# A minibinder interface on an oxygen-insensitive NADPH nitroreductase

The target was an oxygen-insensitive NADPH nitroreductase from Burkholderiaceae.

Target sequence: MNEIDIYVALPQGLYCYDTAHHRLIRKRASDMRNLTGYQDFVGLAPLDLIFVANYGRMTGLVPQQRGVFAAVSAGAIAQNVYLYCASAGLGTVVRGWLNHRALAEAMSLNEDEVPLLAQTVGFPLVAVTQ

Starting binder sequence: SSFADSPEGQLLRVQFAQAQLFHAVADLAMEENIEYYEELAEEGSGEEREDAERKAEQVRENLEREQESFQAFVERYNAAMNS

Predicted structure:
Amino acid sequence: MNEIDIYVALPQGLYCYDTAHHRLIRKRASDMRNLTGYQDFVGLAPLDLIFVANYGRMTGLVPQQRGVFAAVSAGAIAQNVYLYCASAGLGTVVRGWLNHRALAEAMSLNEDEVPLLAQTVGFPLVAVTQ
Amino acid sequence: SSFADSPEGQLLRVQFAQAQLFHAVADLAMEENIEYYEELAEEGSGEEREDAERKAEQVRENLEREQESFQAFVERYNAAMNS
Repeated sequence: MNEIDIYVALPQGLYCYDTAHHRLIRKRASDMRNLTGYQDFVGLAPLDLIFVANYGRMTGLVPQQRGVFAAVSAGAIAQNVYLYCASAGLGTVVRGWLNHRALAEAMSLNEDEVPLLAQTVGFPLVAVTQ
Repeated sequence: SSFADSPEGQLLRVQFAQAQLFHAVADLAMEENIEYYEELAEEGSGEEREDAERKAEQVRENLEREQESFQAFVERYNAAMNS
């Protein structure tokens, strides 16, 4: 999944996951959660993920194929998060109907970078919903 | 094992790698979030302090729950791959 970067939107800022060093790198100081559909998730969700395609790292594909492959890759990541959450008793919602241009501008993404999906993960309140 | 080399075992290996990635991101994000709310609590007073303390506690509980769930997933994965 070299073509997909994982960002995390927190109330204090926007972070990108650095897989090589197992750390979050702060990219922006602003709260991006209102652009990802976070407010649609009931309760305090610990995770608000944004999957960003980097077309510049997709050099083995002709340009017209990059969008389809990136969307499939991001969808596969989101689906695996759903599967894990189902096994772990977590709740998750993926959103594909984002204002992609507004989100890309707010995140200061470059021309090769496209935010494809957002995914909110949280813990259901088991005692309330039985 | 024969399961580990099967198509089902290969699929589970991919799912496990994705679960490991999610777990790594989740732990880092929740730790960062806890630290943020603890700082707000230290700087705040009254209702602001109490609200920040509640949020920090909620994220800590969520972190513990995710860690337990991931550990259980690791145990199930290892059992399946060693069958």

All structures and effects described here were predicted by computation at the binding interface, and none was measured.

## The target's loops and the surface around Val81

Owing to Y36N/N62Y, the complex was predicted to weaken relative to the parent, the best binder so far. In the binder's helix 1, Tyr36 had rested on the target's loop residues Pro11 and Gln12, whereas the smaller Asn36 reached only Gln12. In helix 2, Tyr62 kept the contact with target Phe123, added Pro46 and hydrogen-bonded to the Leu44 backbone. These additions may not have repaid the loss of a ring against Pro11. The parent was retained.

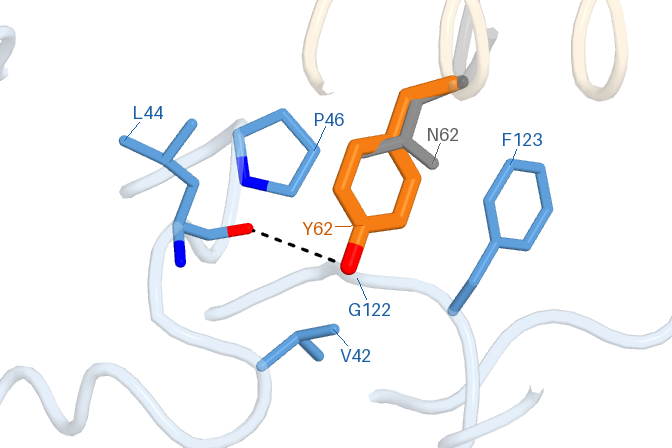
N62Y near target Leu44, Pro46 and Phe123, with the old side chain in gray, the new one in orange and target residues in blue. Dashes in these pictures mark polar contacts in a single prediction; the description keeps to bonds found in a majority of the models.

The modelled effect of F22P/V59N was a large impairment. Phe22, in helix 1, had lain against a hydrophobic patch formed by target Leu47, Leu49, Val81, Tyr84 and Val121. Pro22 kept only Val81 and Tyr84, and the binder shifted, losing backbone hydrogen bonds to Gln12 and Tyr84. Position 59 made no lasting contact in either form, so the likelier cause was proline, which is small and disrupts helices.

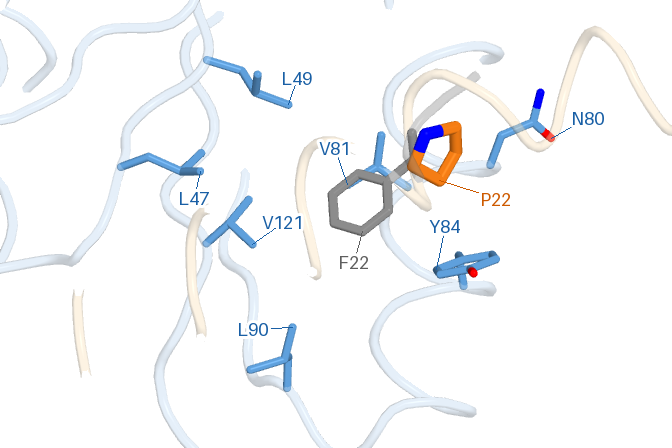
F22P among target Leu47, Leu49, Val81, Tyr84 and Val121.

## Helix 1 along the target's strands

Against the target, the V25F/K55R mutant was predicted to perform far worse than the parent. Val25 had touched target Tyr17, and Phe25 extended to Ile6, Val8 and Leu49 as well. However, the binder's Phe22 lost Leu49 and its Glu32 lost the backbone hydrogen bond to Gln12. Arg55, in helix 2, only grazed target Leu44. The new ring may have crowded its neighbour.

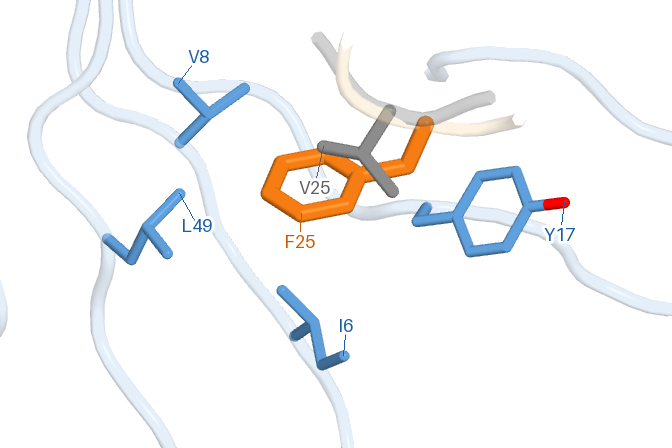
V25F beside target Ile6, Val8, Tyr17 and Leu49.

As a result of Q18M/V25F, much predicted affinity was lost. Met18 lay against target Asn80, as glutamine had. Phe25 again spread across the strands, while binder Leu21 lost Ile6 and Phe22 lost both Leu47 and Leu49. Although V25F was never tested alone, the repeated pattern suggested that a large residue here gained contacts at the expense of Phe22. Val25 therefore remained.

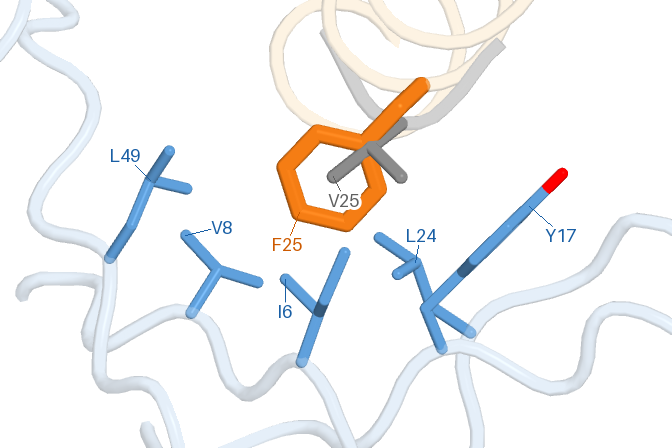
V25F with target Ile6, Val8, Tyr17, Leu24 and Leu49.

Owing to F22E/A29D, the modelled complex weakened severely, and the binder could no longer be placed reliably. Phe22 had covered the hydrophobic patch, and Ala29 had lain just within reach of target Val8, Leu10, Leu24 and Leu47. Each replacement thus directed a carboxylate at nonpolar surface, where shedding water is costly, and either could have been responsible.

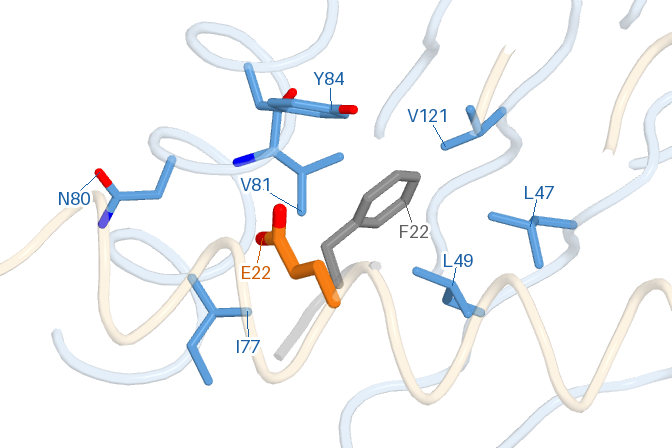
F22E laid onto the parent's pose, among target Leu47, Leu49, Val81, Tyr84 and Val121.

A19E/N33R likewise brought a probable large impairment, with no dependable binding position. In the parent, Ala19 had brushed target Tyr84, and Asn33 had brushed Pro11 and Gln12. Such light contacts did not explain the result, although long, charged side chains may have fitted poorly at these sites.

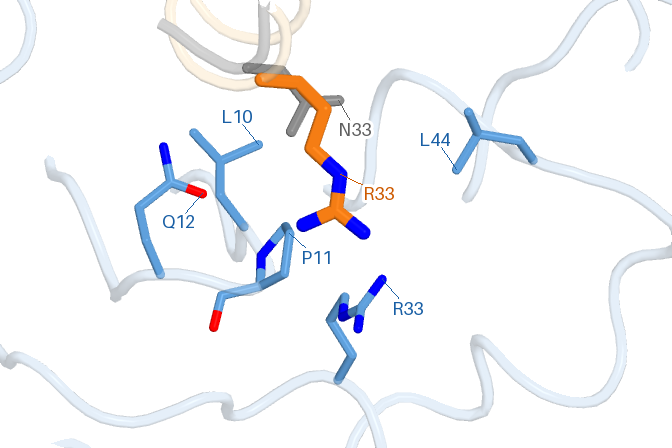
N33R laid onto the parent's pose, near target Leu10, Pro11 and Gln12.

## The Tyr84 helix and the Pro11 loop

The A72G/F73Y mutant was predicted to outperform the parent. In helix 2, Phe73 had packed against target Tyr84, and Tyr73 kept this aromatic contact while also reaching Ser87, a polar neighbour suited to its hydroxyl. Binder Asn62 gained a hydrogen bond to the target's Leu44 backbone. Position 72 stayed clear of the target, but an indirect effect of glycine could not be excluded. Both replacements were carried forward.

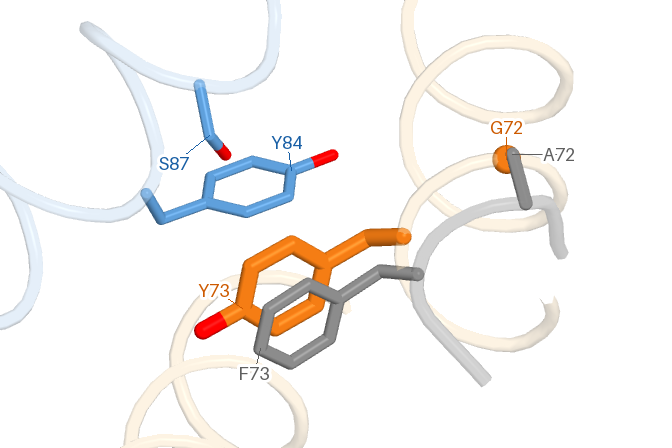
F73Y and A72G, with target Tyr84 and Ser87.

With F22N/E32D, predicted affinity fell sharply, and no reliable arrangement of the complex emerged. Asn22 put a small amide where the ring had covered the hydrophobic patch. Asp32 shortened a residue that had lain on target Leu10 and Tyr15 and formed a backbone hydrogen bond with Gln12. Its share was unresolved, but the result matched the earlier mutants lacking Phe22.

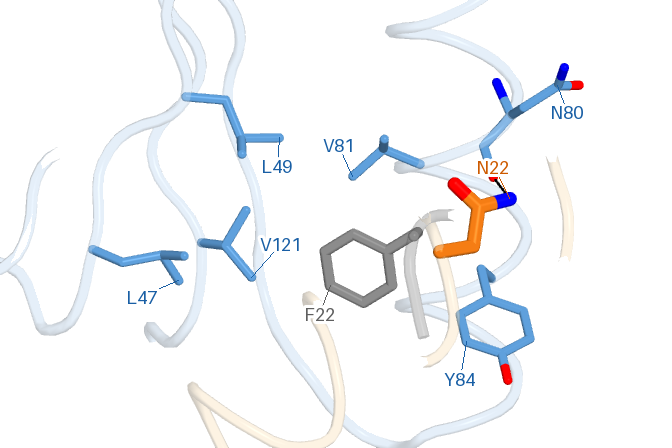
F22N among target Leu47, Leu49, Val81, Tyr84 and Val121.

Owing to Y36L/R76Y, the complex was expected to weaken greatly. Leu36 preserved the contacts of tyrosine with target Pro11 and Gln12, while Tyr76 gave up the faint contact of arginine with Ser87. Nearby in helix 2, Tyr73 lost Ser87 and Phe70 lost its backbone hydrogen bond to Tyr84. That helix may have become less well seated, though neither replacement could be singled out.

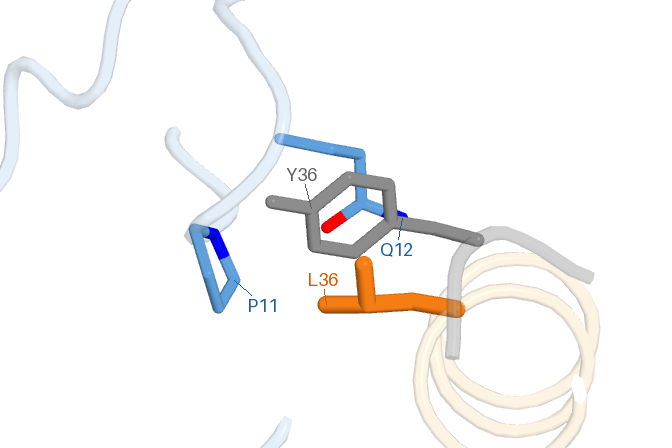
Y36L against target Pro11 and Gln12.

## Positions facing Tyr17, Leu10 and Asn80

L21T/S69A gave a probable improvement and became the parent. Leu21 had packed against target Ile6 and Tyr17, which the shorter Thr21 only skimmed. In helix 2, Ala69 stayed against target Ala88, and Arg65 gained packing on Phe123. Alanine favors helices and suits a small nonpolar partner, which may have helped, but the contacts did not clearly account for the gain.

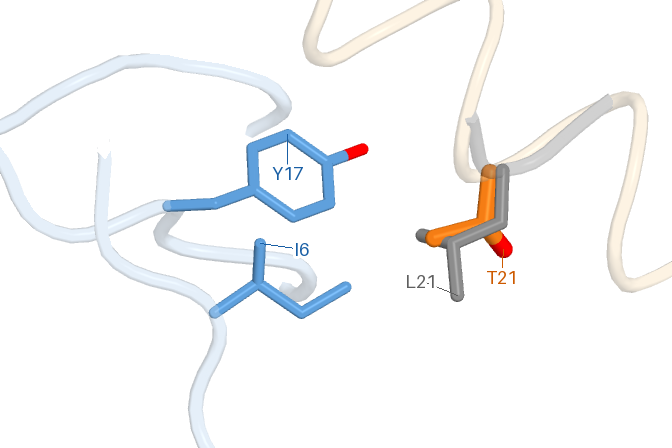
L21T beside target Ile6 and Tyr17.

Against the target, N33F/R76E was predicted to fare far worse than the parent. Asn33 had by now settled on target Leu10, and Phe33 added Pro11, Ala45 and Pro46. Meanwhile the binder lost the contacts of Ala19 with Tyr84 and Ala29 with Val8, and the hydrogen bond from Asn62 to Leu44. The ring may have wedged the surfaces apart. Alternatively, the removal of Arg76 may have mattered, since Glu76, like Tyr76, did not engage the target.

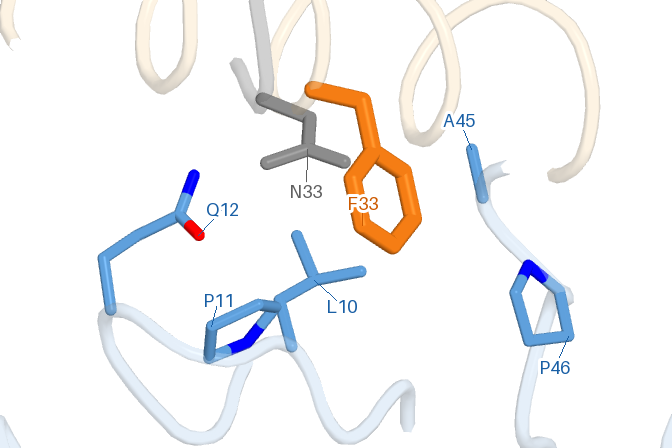
N33F near target Leu10, Pro11, Ala45 and Pro46.

As a result of Q18D/N33V, predicted affinity was gained. Gln18 had simply rested on target Asn80, whereas Asp18 hydrogen-bonded to it and also touched Ile77. Val33 kept Leu10 and added Pro11, offering nonpolar surface without the bulk of phenylalanine. Binder Gln15, Met30 and Tyr37 gained contacts with Asn80, Leu47 and Pro11, respectively, although Glu32 left Tyr15. Either replacement could have contributed, and both passed into the new parent.

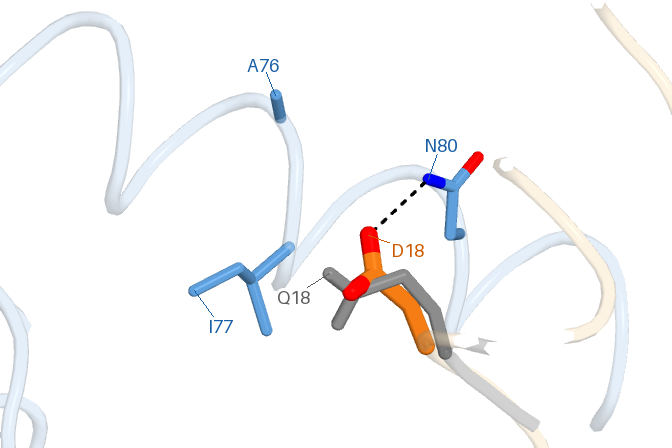
Q18D with target Ala76, Ile77 and Asn80.

## The edges of the interface

With A24D/Q58S, the modelled complex stayed about as stable as before. Ala24 had touched target Tyr17, and Asp24 lay against His22 instead. In helix 2, shortening Gln58 to serine removed its contact with target Leu44. Neither original contact seemed essential, but the parent was kept.

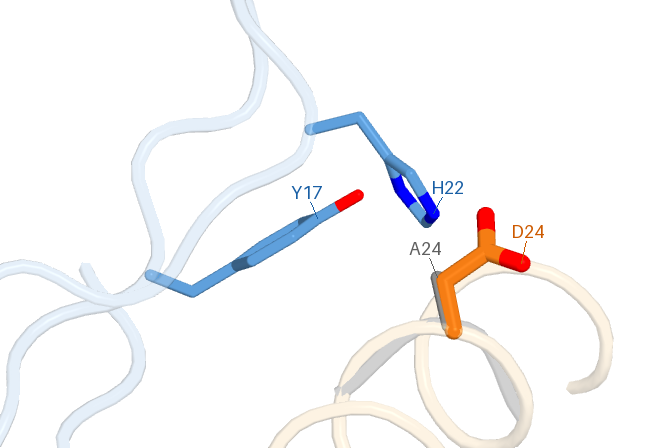
A24D beside target Tyr17 and His22.

A29S/E32R made no appreciable predicted difference and was not adopted. Ser29 kept target Leu10 but lost Val8. Arg32 preserved the backbone hydrogen bond with Gln12, lay along Tyr15 and Leu24, and hydrogen-bonded to the Leu24 backbone. Gains and losses may have cancelled, or this site may have been indifferent to a reversal of charge.

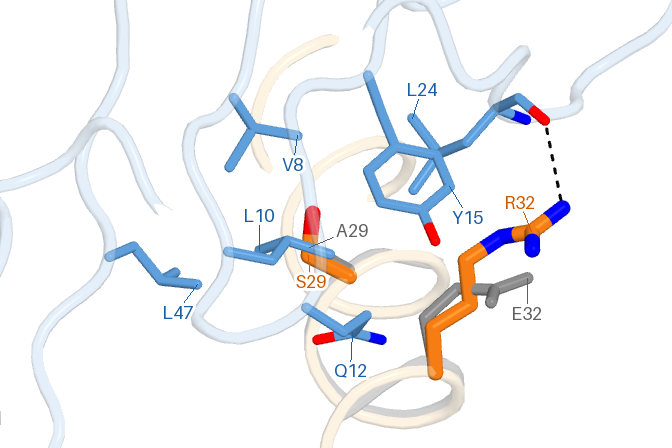
E32R and A29S, with target Val8, Leu10, Gln12, Tyr15 and Leu24.

The Y36P/Y73F mutant was predicted to perform far below the parent. Tyr36 had covered target Pro11 and Gln12, but Pro36 scarcely reached Gln12, and binder Val33 and Tyr37 also lost Pro11. Phe73 retained Tyr84, the only contact that Tyr73 made in this parent. The losses therefore pointed to proline distorting helix 1, though a role for the missing hydroxyl remained possible.

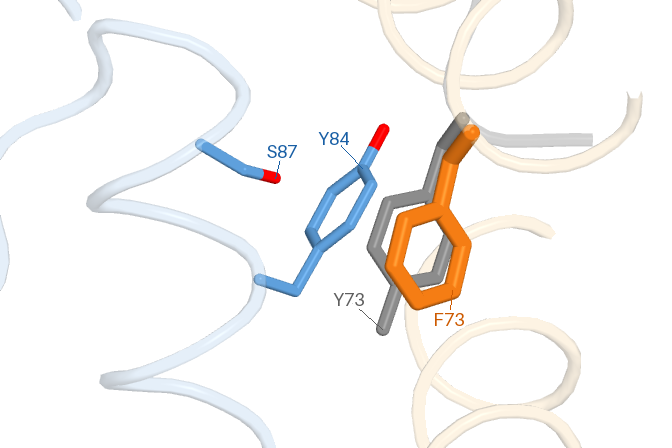
Y73F with target Tyr84 and Ser87.

As a result of Q15N/E32Y, predicted affinity was neither gained nor lost. In helix 1, Gln15 had rested on target Asn80 and Leu83. Asn15 gave up Leu83 but hydrogen-bonded to both the side chain and backbone of Asn80. Tyr32 reproduced the contacts of Arg32, including the bond with Gln12, again suggesting a tolerant position. The parent stood.

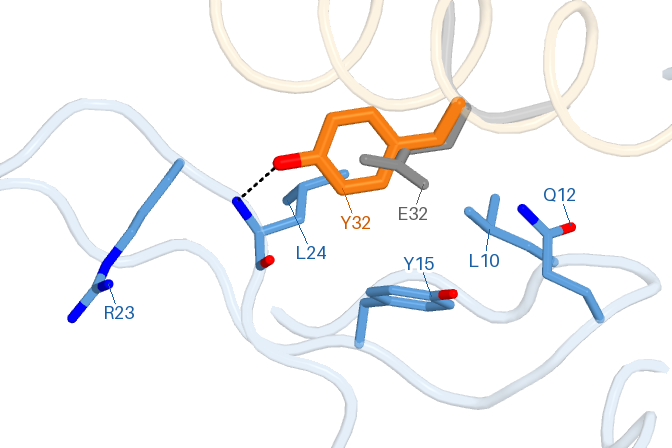
E32Y near target Gln12, Tyr15 and Leu24.

After L28M/R65H, the complex was expected to hold much as before, and the parent was unchanged. Met28, similarly hydrophobic, matched the packing of leucine on target Tyr17, His22, Arg23 and Leu24. Arg65 had touched target Phe123 and hydrogen-bonded to the backbones of Gly89 and Pro124. His65 exchanged these for a bond to the Ala88 backbone, which may have compensated.

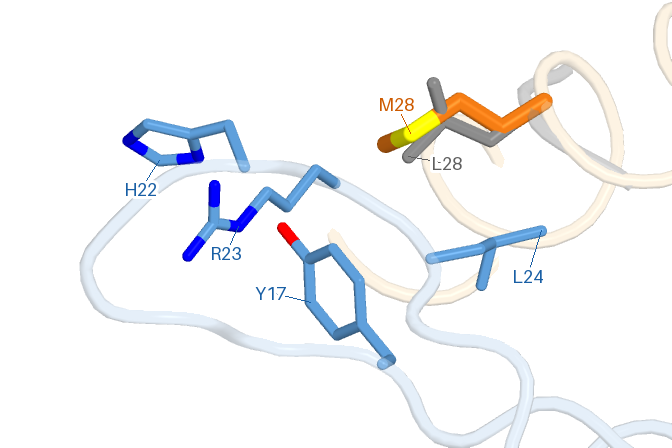
L28M against target Tyr17, His22, Arg23 and Leu24.

## The interface as a whole

The best design carried Q18D/L21T/N33V/S69A/A72G/F73Y. Its interface was modelled with confidence, and it was predicted to bind far better than the starting binder.

Final binder sequence: SSFADSPEGQLLRVQFADAQTFHAVADLAMEEVIEYYEELAEEGSGEEREDAERKAEQVRENLEREQEAFQGYVERYNAAMNS

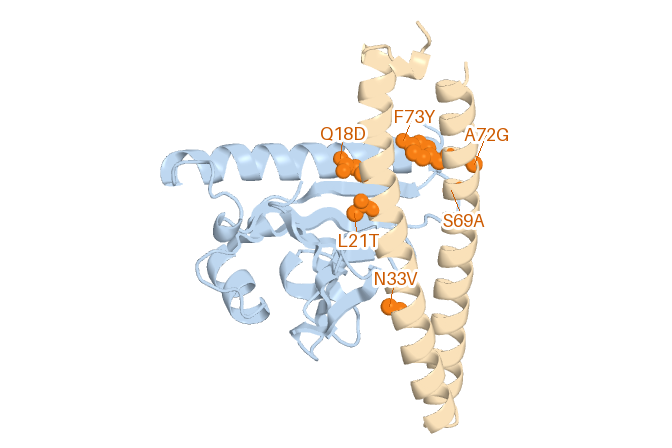
The final complex, with the target in pale blue, the binder in pale orange and the side chains that differ from the start as orange spheres.

Above all, the predictions favored a large hydrophobic ring at binder position 22, against target Leu47, Leu49, Val81, Tyr84 and Val121. Along the target's strands, they favored compact residues at binder positions 25 and 29 and leucine or methionine at 28. The target's Pro11 loop was best served by Val33 and Tyr36, and its Asn80 by a short hydrogen-bonding partner, Asp18. In helix 2, the preferred design surrounded target Tyr84 with the rings of Phe70 and Tyr73 and a hydrogen bond from Glu66, set Ala69 against target Ala88, and used Asn62 and Arg65 to bond to loop backbones. Binder positions 15, 24, 32, 58 and 65 appeared to allow some variation.

Because every replacement was tested in a pair, these preferences remained inferences. The predictions disfavored proline within helix 1, polar or charged residues at 22, bulky residues at 25 or 33 and, less certainly, the removal of Tyr36 or Arg76. Extra contacts from a larger side chain were generally not favored when they came at the cost of those its neighbours already made.